# Substitutions in a minibinder against bacterial hydroxyacylglutathione hydrolase

Target, bacterial hydroxyacylglutathione hydrolase: MLQITPIKAFDDNYIWAIRNPGAATAVAVDPGDETPLLDWLQENSLTLSAVLITHHHYDHVGGVPELREAFPDLKVFGPARESIKGVTDPLHEGDRPLIPGLDADFQVLEVPGHTAGHIAYLGEQALFCGDTLFAAGCGRVFDGSMAQLANSLRRIADLPAETKIYCAHEYTLDNLGFARWVEPQSKAVAQRTETEQAKRQSGEPTLPSTLQVELATNPFLRTQVPSVVAAAEKVAGKTLTDHAEIFKVIRQWKDREYD

Starting minibinder: GELERRARQLQKRLERIQEEIREYEQRQADARRALREARRGPRAPRRAERALGMLRDAIERSRFAREIYLEVQADLLEALARIRASRRFGR

A model of the two together, with the target as the first chain:
């Protein structure tokens, strides 16, 4: 069983530190800022053997140059379809990388949309999905496309329900606000909001979540559910029969109107 | 009514997007300053790489925010036109 530790970076990022129990080395996912990671490693007498990058945005890769300097043998895994300086081991869909210092079986999923080459790491009942899927939300579309993101989320929705979702940002409460716009009668959204609010009031992360909870509350994974379809049709002013189109309507509604 | 409420919501959204745009413009300025400062010193290549990464990110986010601003602005103008038409015919 892996030990997975959230390391806070910037205003709302998490760097995920992964290690086997008792190991003297760790692996980090999306270390956008080297400083909190280096501090954590020192505090725990750990080295860093590998970095796993999901996509090219600065808040996920910004620490790589300093980390490579601090750890000259560091392996940096990242999406082959994105140009990321410092990546030593580019990855494609279906790859199963041998990660130095970590005894784990990860499979790479290409999950484009937020960015055109975004990847996720699936293994040990965990999904490290960066900015493709958030708790109660999903990423904005930058250099990918709406169709890509809709397809990527459908693929994630088909994973085992017990899969733990390790996304990159503490957006859960804000995202649940929009989930209530989409499904105002949902008891599941209301109950989740209470639970996650209590966590935040005590200073605790809302992550990881589970795919089961996401399927019950995340409107971007619920485009086949009648209440979400009805909300999208009301916003669009027309009947919608394509789930990718329903996704696009919901994503655009949030982008345009939700604070 | 509902039209007036929607127009107020859209106006607030425009104000928030404008604040986001100003923030990204400040990040661009900060990144350009960091890039100029990074051209000297023993860690110049790494600091320059960090500054360029920050700059690219801020530019992309600003472009996205500006596109959304124009879309929301169009929605607001349409809502206001409907309010004016409603008041003319709904007297």
């Amino acid at each position: 069983m892996l030990q997975i530790t959230p390391i806070k970076a910037f205003d709302d990022n998490y760097i995920w530190a992964i290690r086997n129990p008792g190991a003297a080395t760790a692996v980090a996912v999306d270390p956008g800022d080297e400083t909190p990671l280096l501090d954590w490693l020192q505090e725990n007498s750990l080295t860093l053997s590998a970095v796993l990058i999901t996509h090219h945005h600065y808040d996920h890769v910004g620490g790589v140059p300093e980390l490579r300097e601090a750890f000259p043998d560091l392996k940096v895994f990242g999406p082959a379809r994105e140009s990321i300086k410092g990546v030593t081991d580019p990855l494609h869909e279906g790859d199963r990388p041998l990660i130095p210092g970590l005894d784990a079986d990860f499979q790479v999923l290409e999950v484009p949309g937020h960015t055109a080459g975004h990847i996720a790491y699936l293994g040990e009942q965990a999904l490290f999905c960066g900015d493709t899927l958030f708790a109660a939300g999903c990423g904005r579309v930058f250099d990918g496309s709406m169709a890509q993101l809709a397809n990527s989320l459908r693929r994630i929705a088909d994973l085992p329900a017990e899969t733990k979702i390790y996304c990159a940002h503490e957006y859960t409460l804000d995202n649940l606000g929009f989930a209530r716009w989409v499904e105002p009668q949902s008891k599941a959204v209301a109950q989740r909001t209470e639970t996650e609010q209590a966590k935040r009031q005590s200073g605790e992360p809302t992550l990881p979540s589970t795919l089961q909870v996401e399927l019950a509350t995340n409107p971007f994974l619920r485009t086949q559910v009648p209440s979400v379809v009805a909300a999208a049709e009301k916003v669009a002013g027309k009947t919608l029969t394509d789930h990718a189109e329903i996704f696009k309507v919901i994503r655009q509604w949030k982008d345009r109107e939700y604070d | 009514g509902e039209l007036e409420r929607r127009a107020r919501q859209l106006q607030k959204r425009l104000e928030r997007i404008q604040e986001e745009i100003r923030e990204y413009e400040q990040r661009q300025a900060d990144a350009r300053r960091a890039l100029r400062e990074a051209r000297r010193g023993p860690r110049a290549p790494r600091r320059a790489e960090r500054a360029l990464g920050m700059l690219r990110d801020a530019i992309e986010r600003s472009r996205f925010a500006r596109e959304i601003y124009l879309e929301v602005q169009a929605d607001l103008l349409e809502a206001l036109a409907r309010i004016r038409a409603s008041r003319r015919f709904g007297r």

All structures here are computed, so every effect on binding is a prediction rather than a measurement.

## Step 1: p.Arg46Lys

With p.Arg46Lys, in the binder's second helix, the design ranks about level with the start. Arg46 lies against the target's Pro65, Glu66 and Glu69 and forms salt bridges with the glutamates. Lysine keeps those bridges and the proline contact, so the packing it gives up seems to matter little. Arginine stays.

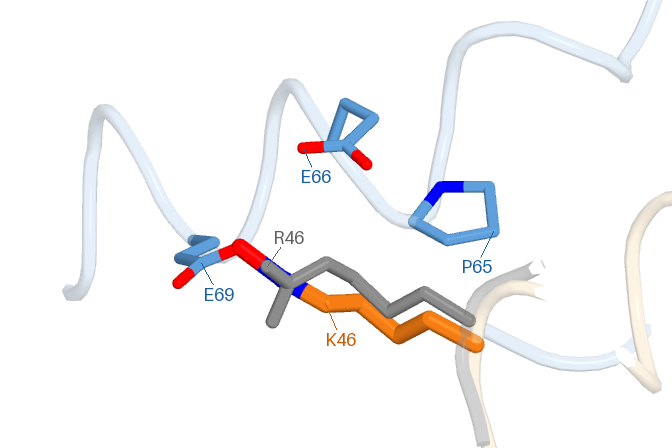
Binder p.Arg46Lys beside target Pro65, Glu66 and Glu69, with the old side chain gray, the new one orange and target residues blue. Only one of the repeated predictions is pictured each time, with dashes for its possible hydrogen bonds; the description keeps to bonds found in a majority of the models.

## Step 2: p.Phe64Ile

The substitution p.Phe64Ile ranks lower and is dropped. Phe64, on the second helix, rests against both Arg140 and Phe142 in a target loop, whereas isoleucine reaches only Phe142. A broad, flat ring probably covers this surface better than a shorter, branched side chain.

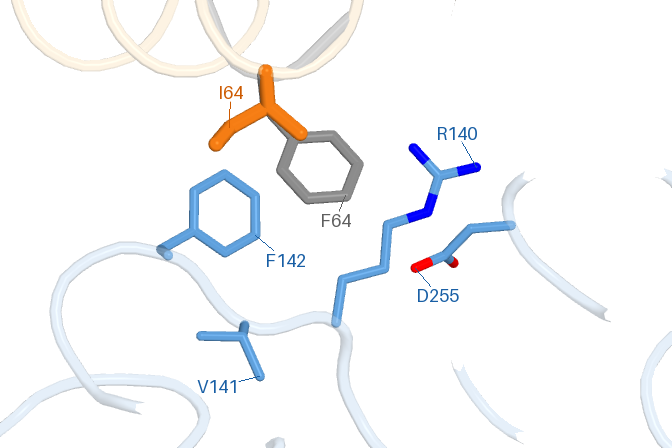
Binder p.Phe64Ile with target Arg140, Val141, Phe142 and Asp255.

## Step 3: p.Arg13Met

By the model, p.Arg13Met is far less likely to bind. From the first helix, Arg13 hydrogen-bonds to the backbone of target Asp255 and Arg256, leans on Arg256 and pairs with Asp259, despite the like charge of nearby target Arg140. Methionine has length but neither charge nor side-chain donors, which may explain why the variant cannot be placed reliably. Arg13 is kept.

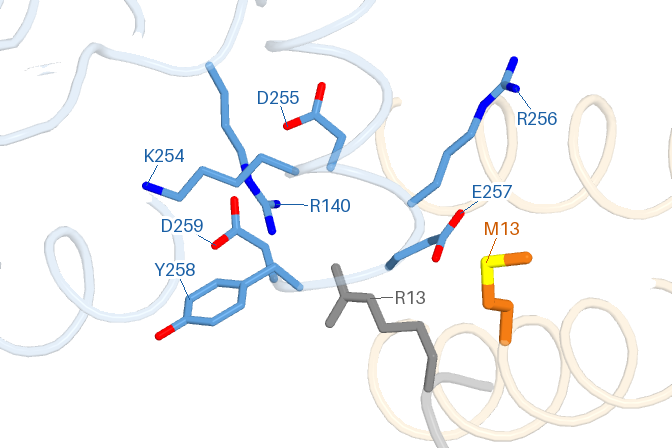
Binder p.Arg13Met with target Arg140 and the stretch from Lys254 to Asp259.

## Step 4: p.Glu60Lys

Reversing a charge on the second helix with p.Glu60Lys ranks far lower, and the model finds no dependable binding position. Glu60 hydrogen-bonds to target His57 and lies against Phe142. It also sits near the target's Asp143, so lysine might look attractive, but lysine cannot accept a hydrogen bond. The histidine contact may outweigh that repulsion, and glutamate remains.

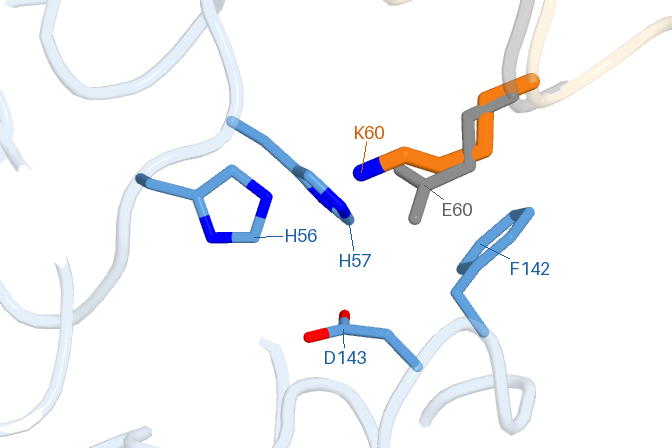
Binder p.Glu60Lys with target His56, His57, Phe142 and Asp143.

## Step 5: p.Arg46Leu

The ranking hardly moves with p.Arg46Leu. Leucine still touches target Pro65 and Glu69 but cannot form arginine's salt bridges to Glu66 and Glu69. Those ion pairs apparently contribute little overall, as is common where water competes for charged groups. The starting design is still the best so far.

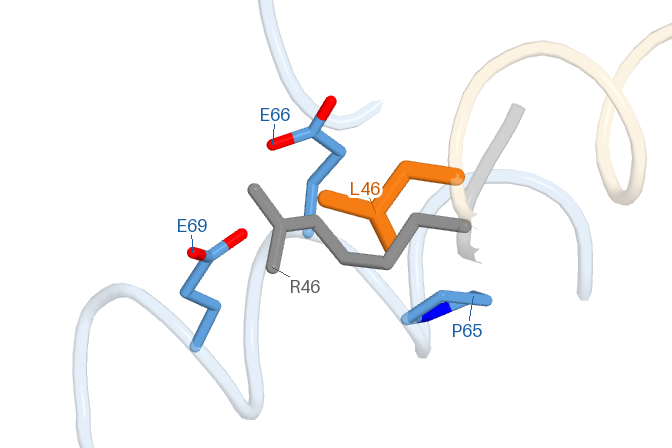
Binder p.Arg46Leu beside target Pro65, Glu66 and Glu69.

## Step 6: p.Arg13Glu

The p.Arg13Glu design ranks much lower and is discarded. With no trustworthy complex to inspect, the explanation rests on what arginine was doing. Glutamate cannot donate hydrogen bonds to the backbone of target Asp255 and Arg256, and it would probably repel Asp259, arginine's salt-bridge partner.

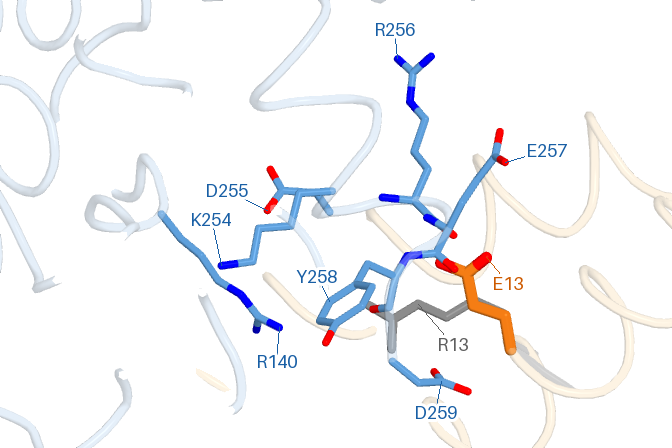
Binder p.Arg13Glu, overlaid on the earlier design's pose, with target Arg140 and Lys254 to Asp259.

## Step 7: p.Arg27Gln

By the model, p.Arg27Gln is more likely to bind, and it becomes the best design so far. Neither side chain at this first-helix position makes lasting contact with the target. The gains appear on the second helix: binder Arg56 now rests on target His56, while binder Asp57 meets target His57 and hydrogen-bonds to the backbone of Tyr58. Removing a charge may subtly alter how the helices sit, but the contacts do not reveal the link.

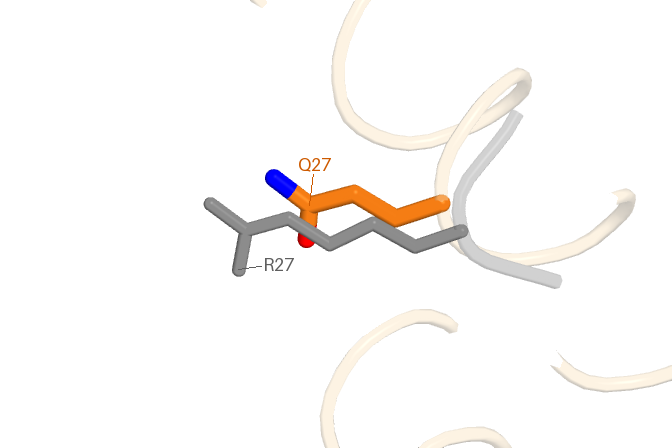
Binder p.Arg27Gln, with no target residue near enough to show.

## Step 8: p.Met54Arg

Added to the Gln27 design, p.Met54Arg ranks about the same. Methionine and arginine both lie against target Tyr58 from the second helix, suggesting that either long side chain can supply this contact. Elsewhere, binder Arg43 loses a salt bridge to target Glu66. Met54 is retained.

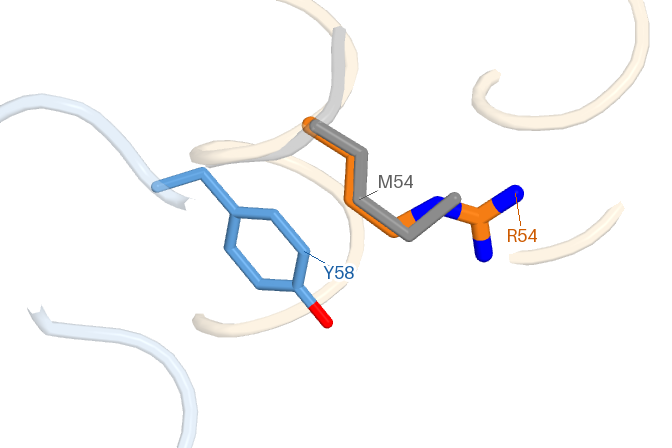
Binder p.Met54Arg next to target Tyr58.

## Step 9: p.Gln9Phe

The substitution p.Gln9Phe ranks higher and joins Gln27 in the best design so far. Gln9, on the first helix, has no consistent target contact, but phenylalanine packs against Glu257, presumably along the nonpolar part of that side chain. This added surface seems to outweigh the loss of salt bridges from binder Arg16 to target Asp259 and from binder Arg61 to target Asp59.

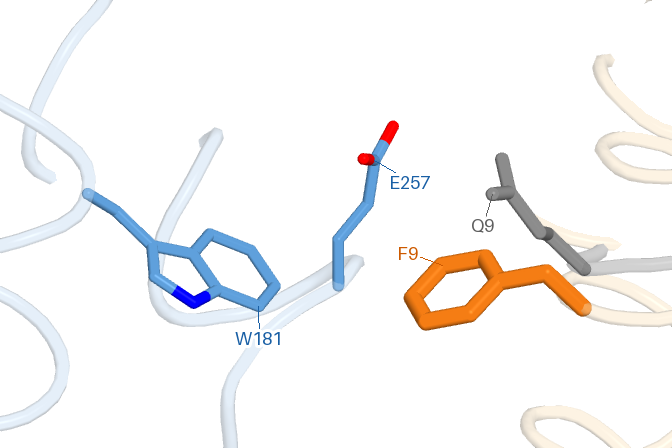
Binder p.Gln9Phe with target Trp181 and Glu257.

## Step 10: p.Leu80Arg

With p.Leu80Arg, the ranking is essentially unchanged. The position lies late in the second helix, where neither leucine nor arginine engages the target in any sustained way. That probably explains why so different a side chain is tolerated. Leucine stays.

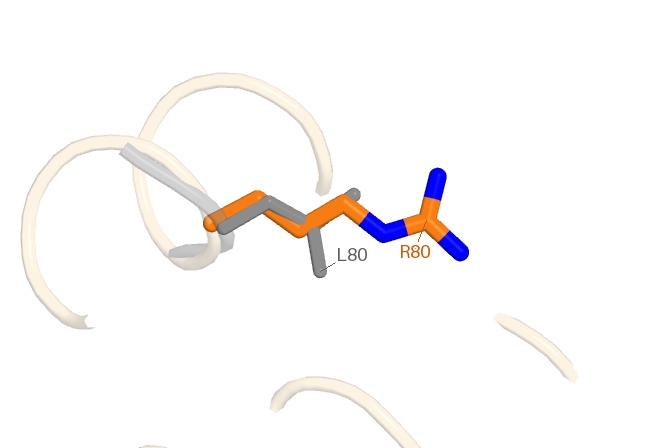
Binder p.Leu80Arg, with no target residue close enough to draw.

## Step 11: p.Glu20Lys

The model rates p.Glu20Lys far less likely to bind, so it is not kept. Both side chains only graze target Asp259 from the first helix, and simple charge pairing would favor lysine. Yet binder Arg13 loses its packing against target Arg256 and Asp259, and binder Arg56 its packing against target His56. Glu20 might help position the binder's own arginines, though the local contacts do not explain the drop.

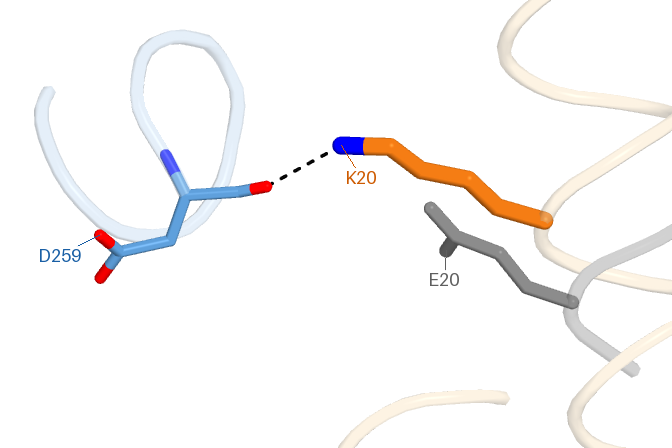
Binder p.Glu20Lys near target Asp259, with the old binder overlaid on the new pose.

## Step 12: p.Arg43Phe

In the binder's connecting loop, p.Arg43Phe ranks on a par with the best design so far. Arg43 only brushes target Glu66, and phenylalanine finds no regular partner. There seems to be little to lose here, and the substitution is not carried forward.

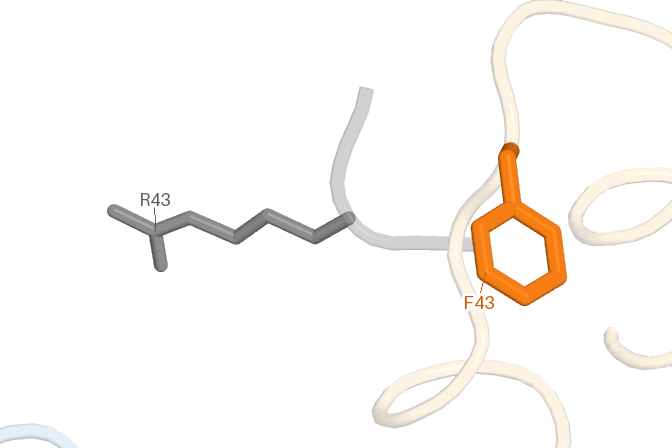
Binder p.Arg43Phe, with the old binder overlaid on the new pose and no target residue in range.

## Step 13: p.Arg61His

The p.Arg61His design ranks lower and is set aside. By now Arg61, on the second helix, makes only glancing contact with target Asp59 and Phe142. Histidine settles against Phe142, and binder Arg43 gains a salt bridge to target Glu69, so the contacts alone do not account for the decline. One possibility is that a positive charge is useful between target Asp59 and the binder's own Asp57 and Glu60.

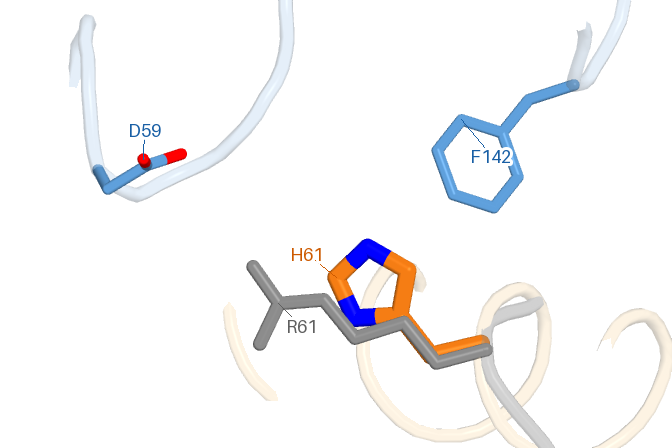
Binder p.Arg61His with target Asp59 and Phe142.

## Step 14: p.Arg46His

The substitution p.Arg46His leaves the ranking much as it was, and arginine is kept. Histidine lies against target Pro65 and Glu66 and hydrogen-bonds to Glu69, in place of arginine's salt bridges. Arginine, lysine, leucine and histidine all touch Pro65, so modest packing may be all this site needs.

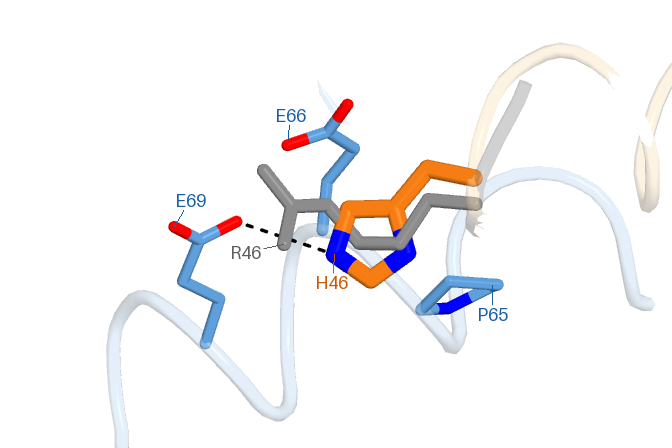
Binder p.Arg46His beside target Pro65, Glu66 and Glu69.

## Step 15: p.Arg13Glu

Now made in the design carrying Phe9 and Gln27, p.Arg13Glu again ranks far lower. Here Arg13 hydrogen-bonds to the backbone of target Asp255, Arg256 and Asp259 and nestles against Arg256, Glu257 and Asp259. Glutamate merely skims those last residues, consistent with a carboxylate being unwelcome among backbone oxygens and acids. Binder Arg61 regains its bridge to target Asp59, which does not compensate. Arg13 stays.

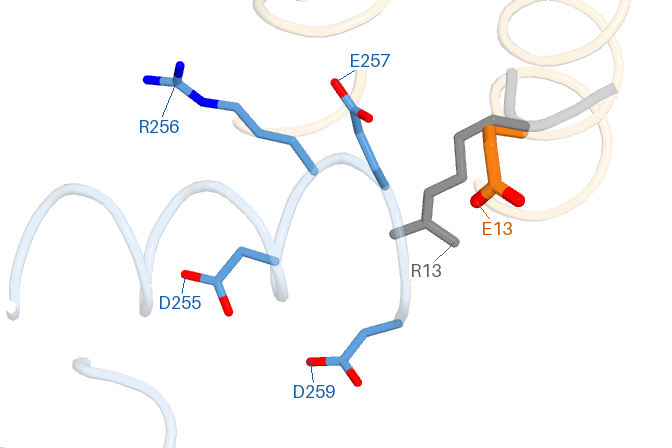
Binder p.Arg13Glu with target Asp255, Arg256, Glu257 and Asp259.

## Step 16: p.Arg13Leu

With p.Arg13Leu, the design is much less likely to bind, by the model, and is rejected. No convincing arrangement of the complex emerges. Leucine suits a helix, but like methionine and glutamate it cannot reproduce arginine's hydrogen bonds to the target backbone at Asp255, Arg256 and Asp259. Neutral and acidic replacements alike point to a need for a long, positive donor.

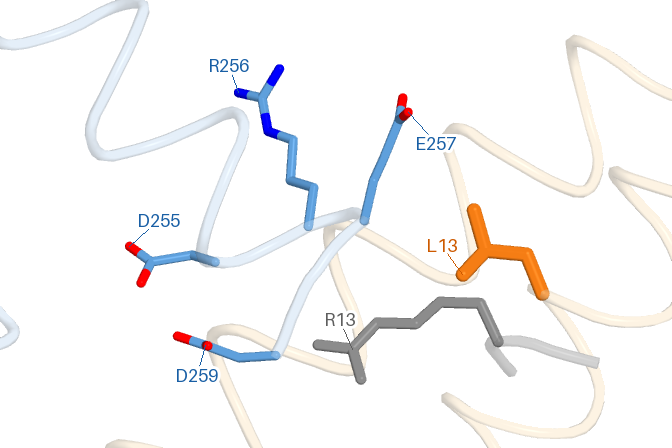
Binder p.Arg13Leu, overlaid on the earlier design's pose, with target Asp255, Arg256, Glu257 and Asp259.

## Step 17: p.Arg56Asn

The substitution p.Arg56Asn ranks far lower and is not adopted. From the second helix, Arg56 rests on target His56 and hydrogen-bonds to its backbone, while asparagine, probably too short, holds no contact. The first helix loosens too: binder Arg6 and Phe9 lose their contacts with target Glu257, and binder Arg13 its bond to the Asp255 backbone. Binder Ile68 newly touches target Arg256, suggesting that the whole binder shifts.

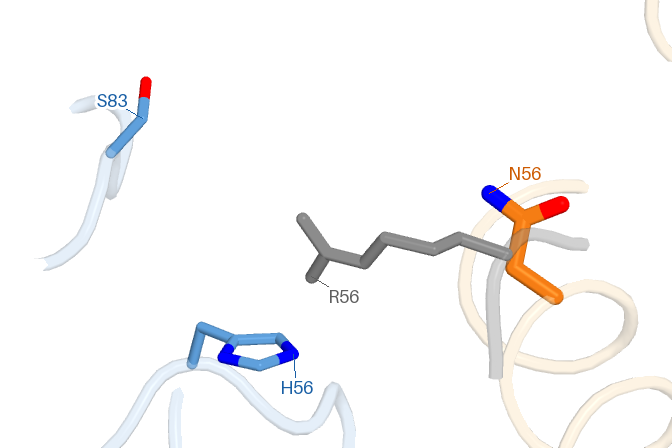
Binder p.Arg56Asn with target His56 and Ser83.

## The final design

The best design overall is the one from step 9, carrying p.Gln9Phe and p.Arg27Gln. It ranks far higher than the start, and the model is confident about its interface.

Final sequence: GELERRARFLQKRLERIQEEIREYEQQQADARRALREARRGPRAPRRAERALGMLRDAIERSRFAREIYLEVQADLLEALARIRASRRFGR

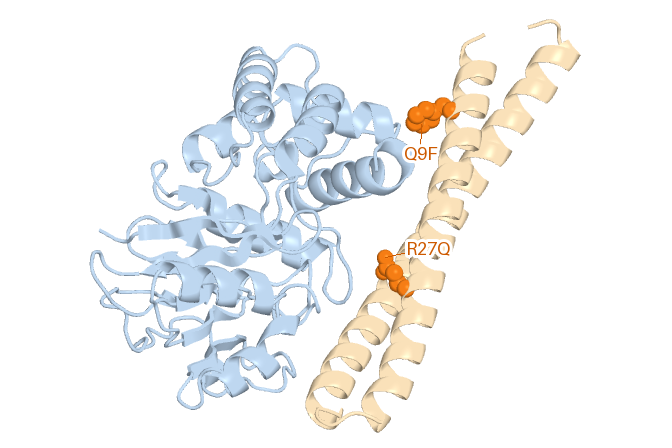
The final complex, with the target pale blue, the binder pale orange and side chains that differ from the start as orange spheres.

## What this target wants from a binder

The predictions favor long, positive hydrogen-bond donors that reach the target's backbone: binder Arg13 at Asp255, Arg256 and Asp259, and binder Arg56 at target His56. They also favor an acceptor, binder Glu60, facing target His57. Aromatic rings suit binder position 64, against target Arg140 and Phe142, and position 9, against target Glu257.

Binder Arg50, Met54 and Asp57 surround target Tyr58, and binder Glu71 pairs with target Arg256. Of these, only Met54 is varied, and arginine serves about as well. Binder positions 43, 46 and 80 tolerate the replacements tried, even when salt bridges disappear.

Residues with little or no target contact matter too: the predictions prefer Gln27 to arginine, Glu20 to lysine and Arg61 to histidine. They argue against replacing Arg13, shortening Arg56, removing the ring of Phe64, or reversing the charge of Glu20 or Glu60 just because a target acid lies nearby.